The binder covers a patch of helices and loops, rich in acidic side chains, on bacterial ATP synthase subunit F. It is an antibody Fv with a heavy chain (HC) and a light chain (LC), each numbered sequentially. All structures and outcomes here are computed by a structural model, and none has been checked by experiment.

Target: MNKIYLIGDMHTVSAFRLAGVAGVVSDKTGVADCLEDVIAKGDAGIVAITSELAREIQEKITAMALSGALPVIVEIPGIDDAEGFGMSALGYVSEALGIAL

Starting design: VH: QVQLKQSDAELVKPGASVKISCKASGYTFTKGYIHWVKQKPEQGLDWIGYIDAEDGTAKYNEKFKDKVTLTADKSSSTASMHLNSLTSEDSAVYFCKRGSSEKDYWGQGTTLTVSS VL: DILMTQSHKFMSTSVGDRVSITCKASQDVSSYLAWYQQKPGRSPKVLIYSAILRRTGVPDRFTGSGSGTDFTLTISNVQSEDLTDYFCQQTKDLPYTFGVGTKLELK

Here is the predicted structure of the unmutated complex.
């Protein structure tokens, strides 16, 4: 029930994997189904989703937030968005995990 | 097992309208999107649009927005594509599919032939 | 619209060979690129998604590479069942356009 899942693009998921955190790779065509799969596992406390993918399913995310149901959905920046600030992969992962709480 | 079962082939006259259906089974229909793709042998594949099966919101390739209307019926777990004002250019195989990469499931295709 | 160009409509090869099929996007699509295989009379099926990830059940001989605008599907040790059609698709921005396809045929 307290697991953290990440859904993101390949580059973001790869950065998390280098830091020992697993994620699910998706794109805009598949992110709704990916979220459904993660919820169906039944042990998610938090699902972090990169901003670009989250926007594709924004209404679904908003509805879940209003319901108060688990998992809590948290939007994080993708690594490609963050690299413009000179961050290392580990620095990015640390900041993104801080956002997810 | 996930299955998308499409309606049978259609032979229609120019100017008519047609509905192609896509019935989903083996998963929760309202939790995902249904995408539609057109295939002509010499022109390859065209992405038509998708529909959110939960709320019926659709997005269209601008190329098809005046030709196609997408709908979804939760009670029958069926997505449908309505094509209007048919011409020979609409003759093609039409597929429905889910949009997930690991969940890439396609219907069997529906052949539409528009013949004068 | 993002144009996806597969420069060779037809490619000839032999069983056991290594062949590379290319796809070029008209603008940056990052890693949002999928490769599909389609056999005659059948629906397409995804082989590679996110440019480099092999779908579960796809043989190791299929490898995706590239990012941004230039992408390659490589088939090592070509088998007779691989002599069919291959399409790329970008899923970065609407509309999610496909390449026109490459038919792999026996030399």
């Amino acid at each position: 029930m307290n697991k953290i899942y990440l859904i993101g693009d390949m580059h973001t998921v790869s950065a998390f994997r280098l830091a020992g955190v697993a994620g699910v790779v998706s794109d805009k065509t598949g992110v709704a189904d990916c979220l459904e799969d993660v919820i169906a596992k039944g042990d998610a406390g938090i699902v972090a989703i990169t901003s670009e993918l989250a926007r594709e399913i924004q209404e679904k995310i908003t509805a879940m937030a209003l319901s108060g149901a688990l998992p809590v959905i948290v939007e994080i920046p993708g690594i490609d968005d963050a690299e413009g600030f000179g961050m290392s992969a580990l620095g990015y992962v640390s900041e993104a995990l801080g956002i997810a709480l | 097992q996930v299955q998308l079962k499409q309606s049978d082939a259609e032979l229609v006259k120019p100017g008519a309208s047609v509905k192609i259906s896509c019935k989903a089974s083996g998963y929760t229909f309202t939790k995902g999107y249904i995408h539609w793709v057109k295939q002509k042998p010499e022109q390859g594949l065209d992405w038509i649009g998708y529909i959110d099966a939960e709320d019926g919101t659709a997005k269209y390739n601008e190329k098809f927005k005046d030709k196609v209307t997408l709908t979804a019926d939760k009670s029958s777990s069926t997505a449908s594509m309505h094509l209007n004002s048919l011409t020979s250019e609409d003759s093609a195989v039409y597929f429905c599919k889910r949009g997930s990469s690991e969940k890439d499931y396609w219907g069997q295709g529906t052949t539409l032939t528009v013949s004068s | 619209d993002i144009l996806m160009t597969q420069s060779h409509k037809f490619m000839s090869t032999s069983v056991g060979d290594r062949v590379s099929i290319t796809c070029k996007a008209s603008q940056d699509v990052s890693s949002y690129l999928a490769w599909y295989q389609q056999k005659p009379g059948r629906s397409p099926k995804v082989l590679i998604y996110s440019a480099i990830l092999r779908r579960t059940g796809v043989p190791d001989r299929f490898t995706g590479s590239g990012s941004g605008t230039d992408f390659t599907l490589t088939i090592s040790n070509v088998q007779s069942e691989d002599l069919t059609d291959y399409f790329c698709q970008q899923t970065k921005d609407l509309p999610y356009t496909f390449g026109v396809g490459t038919k792999l045929e026996l030399k």

Each variant is compared with the baseline, the best design so far, and its replacements carry forward only if it outperforms that baseline.

Q: What happens with HC G32Y in CDR-H1 and LC T91Q in CDR-L3?

A: The variant underperforms badly in silico. HC G32 grazes target D33, while LC T91 hydrogen-bonds to target D27 and rests against T29. The variant cannot be placed reliably. Either larger side chain might crowd the interface.

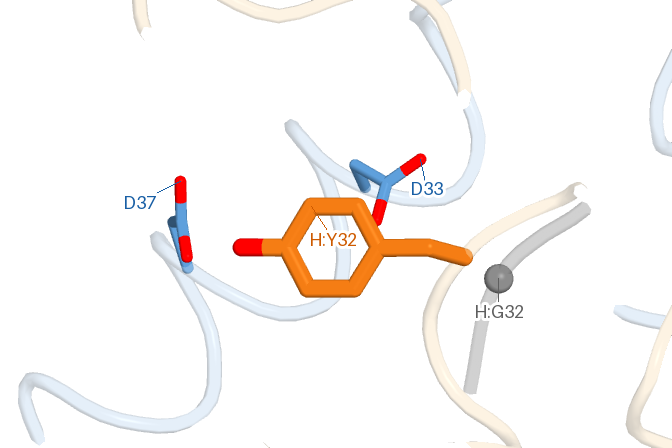
HC G32Y near target D33 and D37, overlaid on the earlier pose, with the old side chain gray, the new one orange and target residues blue. Throughout, dashed lines are the polar contacts of just the one model drawn; the text counts only contacts that most of the models share.

Q: How does HC T28H in CDR-H1 fare?

A: It performs on a par with the baseline. The threonine only brushes target E36 and the histidine finds no lasting partner, so this position seems to contribute little.

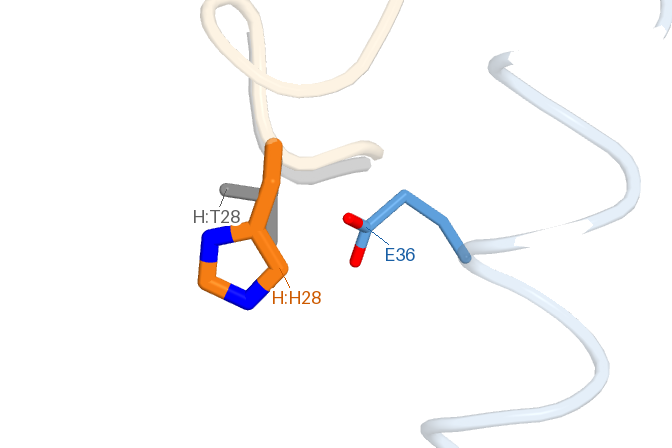
HC T28H near target E36.

Q: What about HC T28S with LC T91S?

A: The pair underperforms in silico, and its placement is uncertain. Since HC 28 tolerates histidine, suspicion falls on LC 91, where serine keeps a hydroxyl but lacks the methyl that may help seat threonine against target D27 and T29. Neither replacement is tested alone.

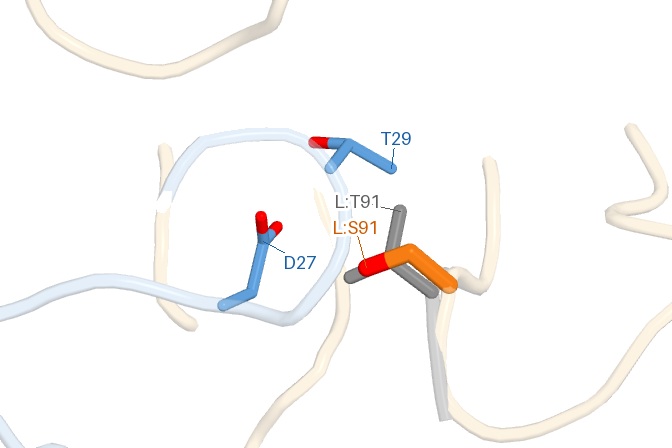
LC T91S near target D27 and T29, overlaid on the earlier pose.

Q: What follows from HC S101Y in CDR-H3 and LC S30R in CDR-L1?

A: This variant outperforms by a wide margin in silico and becomes the baseline. The serines only skim the target, HC S101 at D27 and LC S30 at D80. HC Y101 now lies against target D27 and hydrogen-bonds to it and T29, while LC R30 forms salt bridges with target D9, E52 and D80. Longer reach and complementary chemistry apparently outweigh the lost salt bridges from HC R98 to target D33 and LC K92 to target E52. The replacements share the credit.

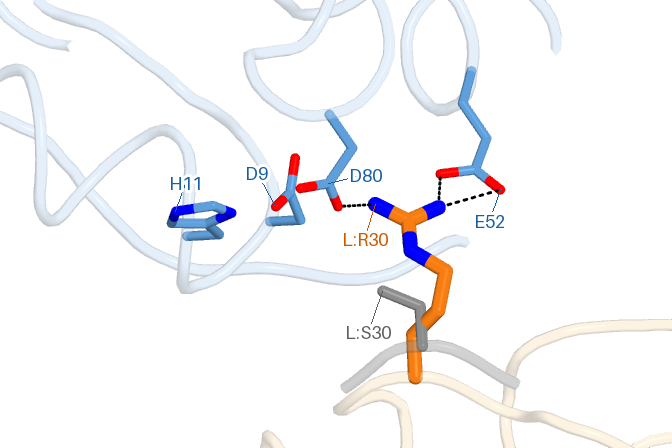
LC S30R with target D9, H11, E52 and D80.

Q: What does LC Y96E in CDR-L3 do?

A: It underperforms sharply in silico. The tyrosine rests on target K28 and T29, whereas glutamate holds no stable contact and the binder docks differently. Despite the nearby lysine, an acid seems a poor substitute for the ring.

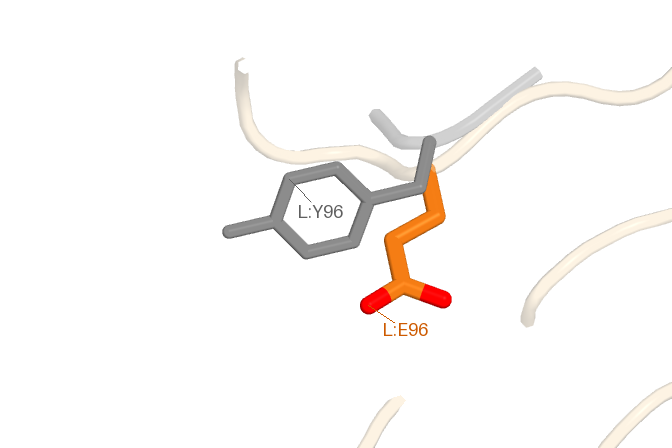
LC Y96E, with the old binder overlaid on the new pose and no target residue close enough to draw.

Q: How does HC Y101M compare?

A: It underperforms heavily in silico. Methionine merely grazes target D27 and cannot reproduce the tyrosine's hydrogen bonds to D27 and T29. Salt bridges gained elsewhere do not compensate, suggesting that this site needs a polar tip as well as bulk.

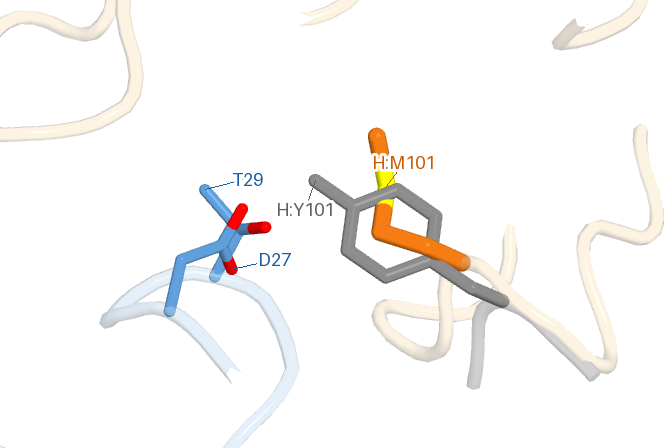
HC Y101M near target D27 and T29.

Q: What is the effect of HC Y50V in CDR-H2?

A: In silico, the variant underperforms. The tyrosine hydrogen-bonds to target E56, and the short, nonpolar valine makes no dependable contact. That loss probably explains the result, even though HC R98 regains its salt bridge with target D33.

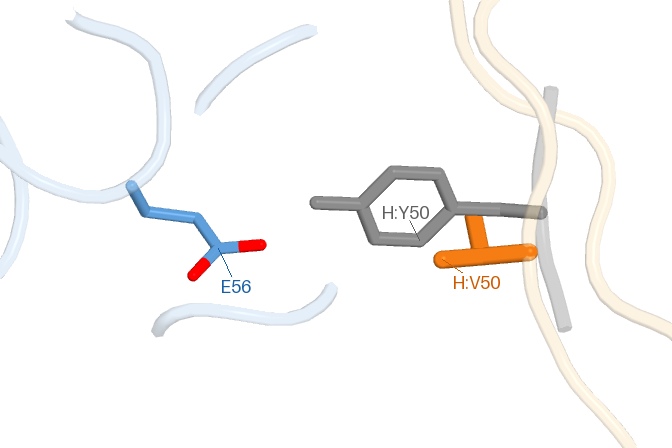
HC Y50V near target E56.

Q: What comes of HC G99Y in CDR-H3?

A: It underperforms by a long way in silico. The glycine sits lightly against target T29, G30 and D33, and with tyrosine the model settles on no trustworthy arrangement. There may be no room for a ring.

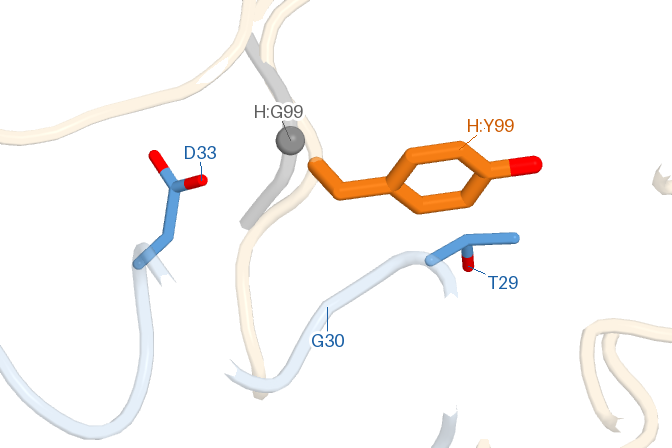
HC G99Y near target T29, G30 and D33, overlaid on the earlier pose.

Q: How do HC H35P in CDR-H1 and HC S100G in CDR-H3 fare together?

A: They underperform severely in silico. HC H35 leans on target T29 and hydrogen-bonds to its backbone, and proline does neither. HC 100 makes only glancing contacts before and after. Losing the histidine is the likelier cause, although both replacements could disturb the binder's backbone.

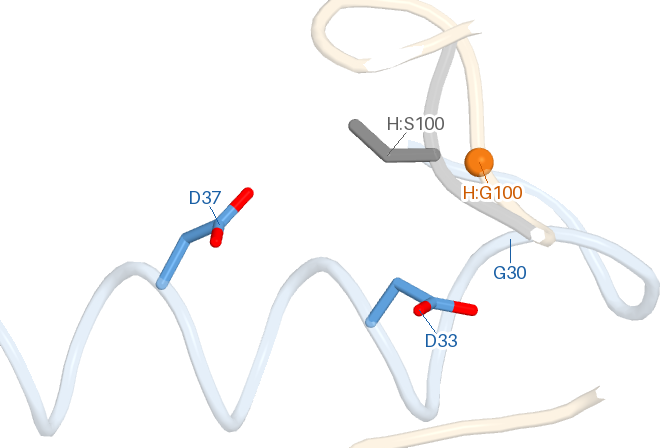
HC S100G near target G30, D33 and D37.

Q: What does HC K59R in CDR-H2 change?

A: The variant is about level with the baseline, which keeps lysine. Both residues form a salt bridge with target E56, so either positive side chain appears to serve.

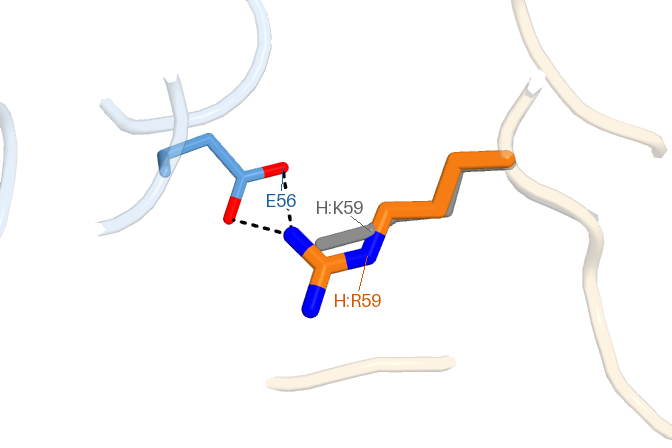
HC K59R near target E56.

Q: What about HC K31R in CDR-H1 with HC A53P in CDR-H2?

A: This combination underperforms greatly in silico. The lysine rests against target E36, while the arginine forms salt bridges with target D33 and D37 in a different docking arrangement. HC 53 has no persistent contact either way, though proline could reshape its loop. The cause is unresolved, but new salt bridges alone do not ensure a better design.

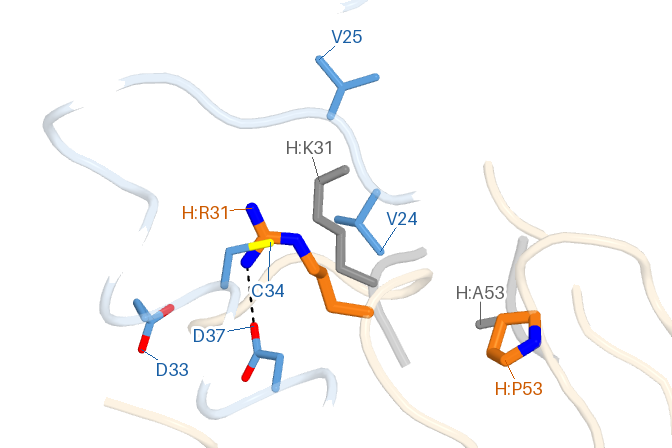
HC K31R and A53P with target V24, D33, C34 and D37, the old binder overlaid on the new pose.

Q: How does HC T57K in CDR-H2 perform?

A: It outperforms in silico and joins the baseline. The threonine has no regular partner, whereas lysine reaches target E59 and forms a salt bridge. The gain plausibly comes from adding a charge pair while keeping the existing interface.

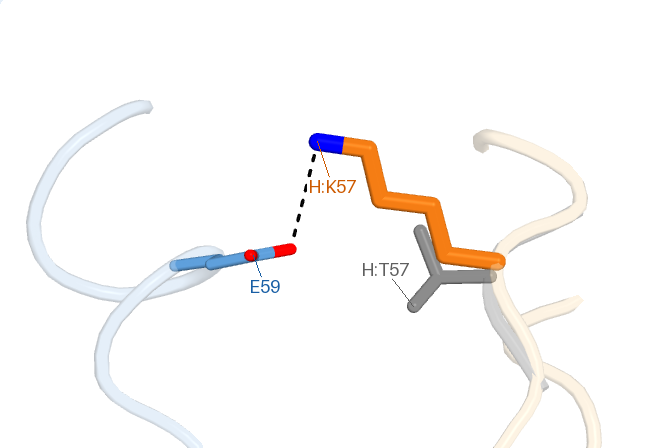
HC T57K near target E59.

Q: What happens with HC G99S?

A: It underperforms in silico. Serine brushes target T29, G30 and D33 just as glycine does, but HC Y101 loses its hydrogen bond to T29 and HC D55 comes close to the like-charged target E59. Together with the tyrosine variant, this suggests that the loop needs glycine's small size or flexibility.

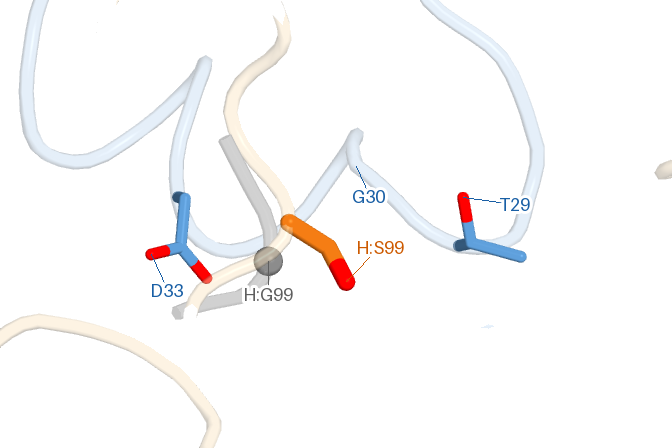
HC G99S near target T29, G30 and D33.

Q: Where does LC R30H stand?

A: Far behind the baseline: it underperforms in silico, losing the salt bridges with target D9, E52 and D80 and keeping only a faint touch on D80. Shorter and mostly uncharged, histidine seems ill-suited to this acidic cluster.

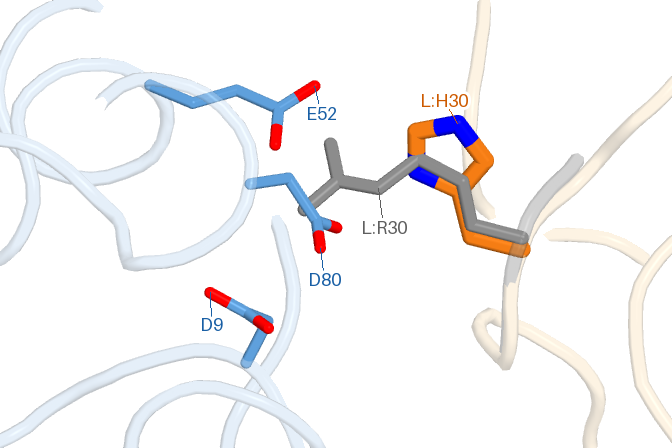
LC R30H near target D9, E52 and D80.

Q: What results from HC G32A with LC Y32F in CDR-L1?

A: The pair underperforms drastically in silico, with no reliable placement. HC G32 skims target D33 and E36, while LC Y32 lies against target D9, D27 and E52 and hydrogen-bonds to E52. Phenylalanine lacks the hydroxyl for that bond, and alanine may crowd its site. Their effects cannot be separated.

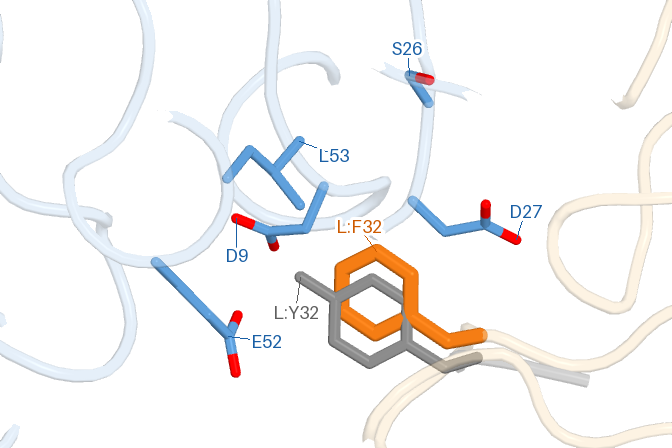
LC Y32F near target D9, D27 and E52, overlaid on the earlier pose.

Q: How does LC Y96H fare?

A: In silico, it underperforms by a large margin. In this baseline the tyrosine rests on target K28 and T29 and also hydrogen-bonds to E56. Histidine offers only a hydrogen bond to T29, and HC Y101 loses its own bond there. Like glutamate, it seems to lack tyrosine's reach and broad surface.

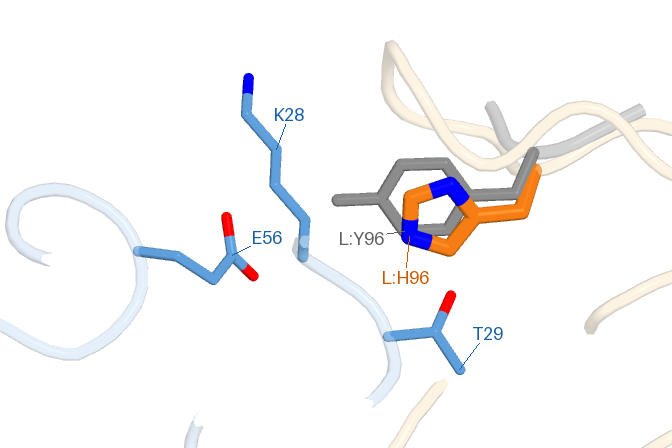
LC Y96H near target K28, T29 and E56.

Q: What does LC Y32M do?

A: It underperforms steeply in silico. The tyrosine's contacts with target D9, D27 and E52 disappear, the binder shifts, and LC R30 loses its salt bridge with D9. The ring and hydroxyl probably help position this whole loop.

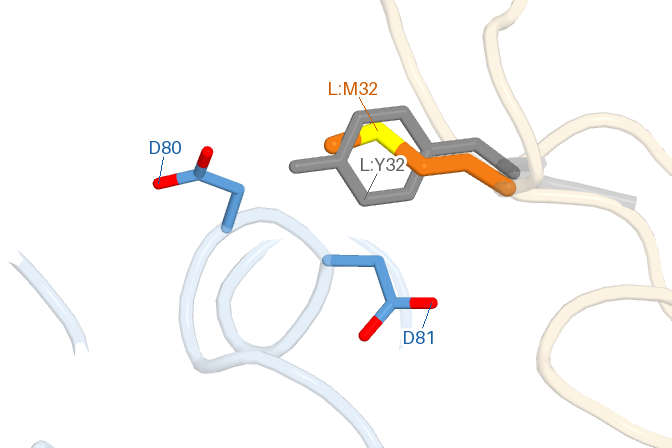
LC Y32M with target D80 and D81, the old binder overlaid on the new pose.

Q: What about HC Y33N in CDR-H1 with LC L94D in CDR-L3?

A: The variant outperforms in silico, and both replacements are kept. HC N33 retains the backbone hydrogen bond to target D33 but gives up the tyrosine's packing against target A32 and I57. LC 94 has no consistent contact before or after. Elsewhere, HC K59 settles against target E56, and HC D55 approaches the like-charged E59. These contacts do not explain the gain, and neither replacement can be credited alone.

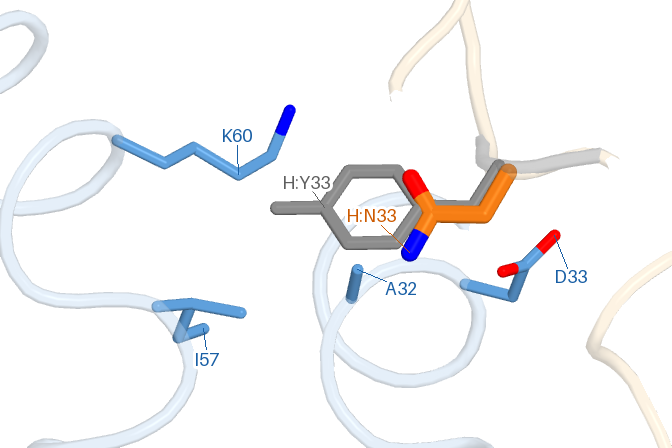
HC Y33N near target A32, D33, I57 and K60.

The best design overall carries HC Y33N, T57K and S101Y with LC S30R and L94D. It far outperforms the starting design in silico, and its interface is predicted with confidence.

Final design: VH: QVQLKQSDAELVKPGASVKISCKASGYTFTKGNIHWVKQKPEQGLDWIGYIDAEDGKAKYNEKFKDKVTLTADKSSSTASMHLNSLTSEDSAVYFCKRGSYEKDYWGQGTTLTVSS VL: DILMTQSHKFMSTSVGDRVSITCKASQDVRSYLAWYQQKPGRSPKVLIYSAILRRTGVPDRFTGSGSGTDFTLTISNVQSEDLTDYFCQQTKDDPYTFGVGTKLELK

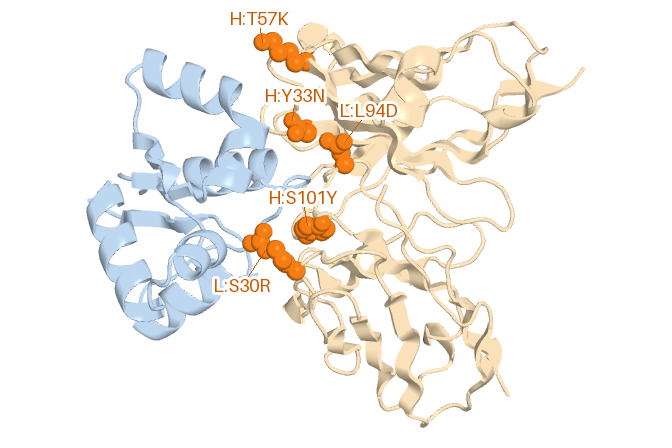
The final complex, with the target pale blue, the binder pale orange and side chains that differ from the start as orange spheres.

For this target, the predictions favor long, positive side chains that reach its acids: arginine at LC 30 for target D9, E52 and D80, lysine at HC 57 for target E59, and lysine or arginine at HC 59 for target E56. They also favor tyrosines that combine bulk with hydrogen bonding: HC 101 at target D27 and T29, LC 32 at target E52, LC 96 along target K28 and T29, and HC 50 at target E56. Glycine is preferred at HC 99, close against the target loop. HC G32, HC H35 and LC T91 look worth keeping, although they are only changed in paired variants.

The predictions argue against stripping those tyrosines, shortening LC R30, adding bulk at HC 99, or pursuing new salt bridges at the expense of the established pose.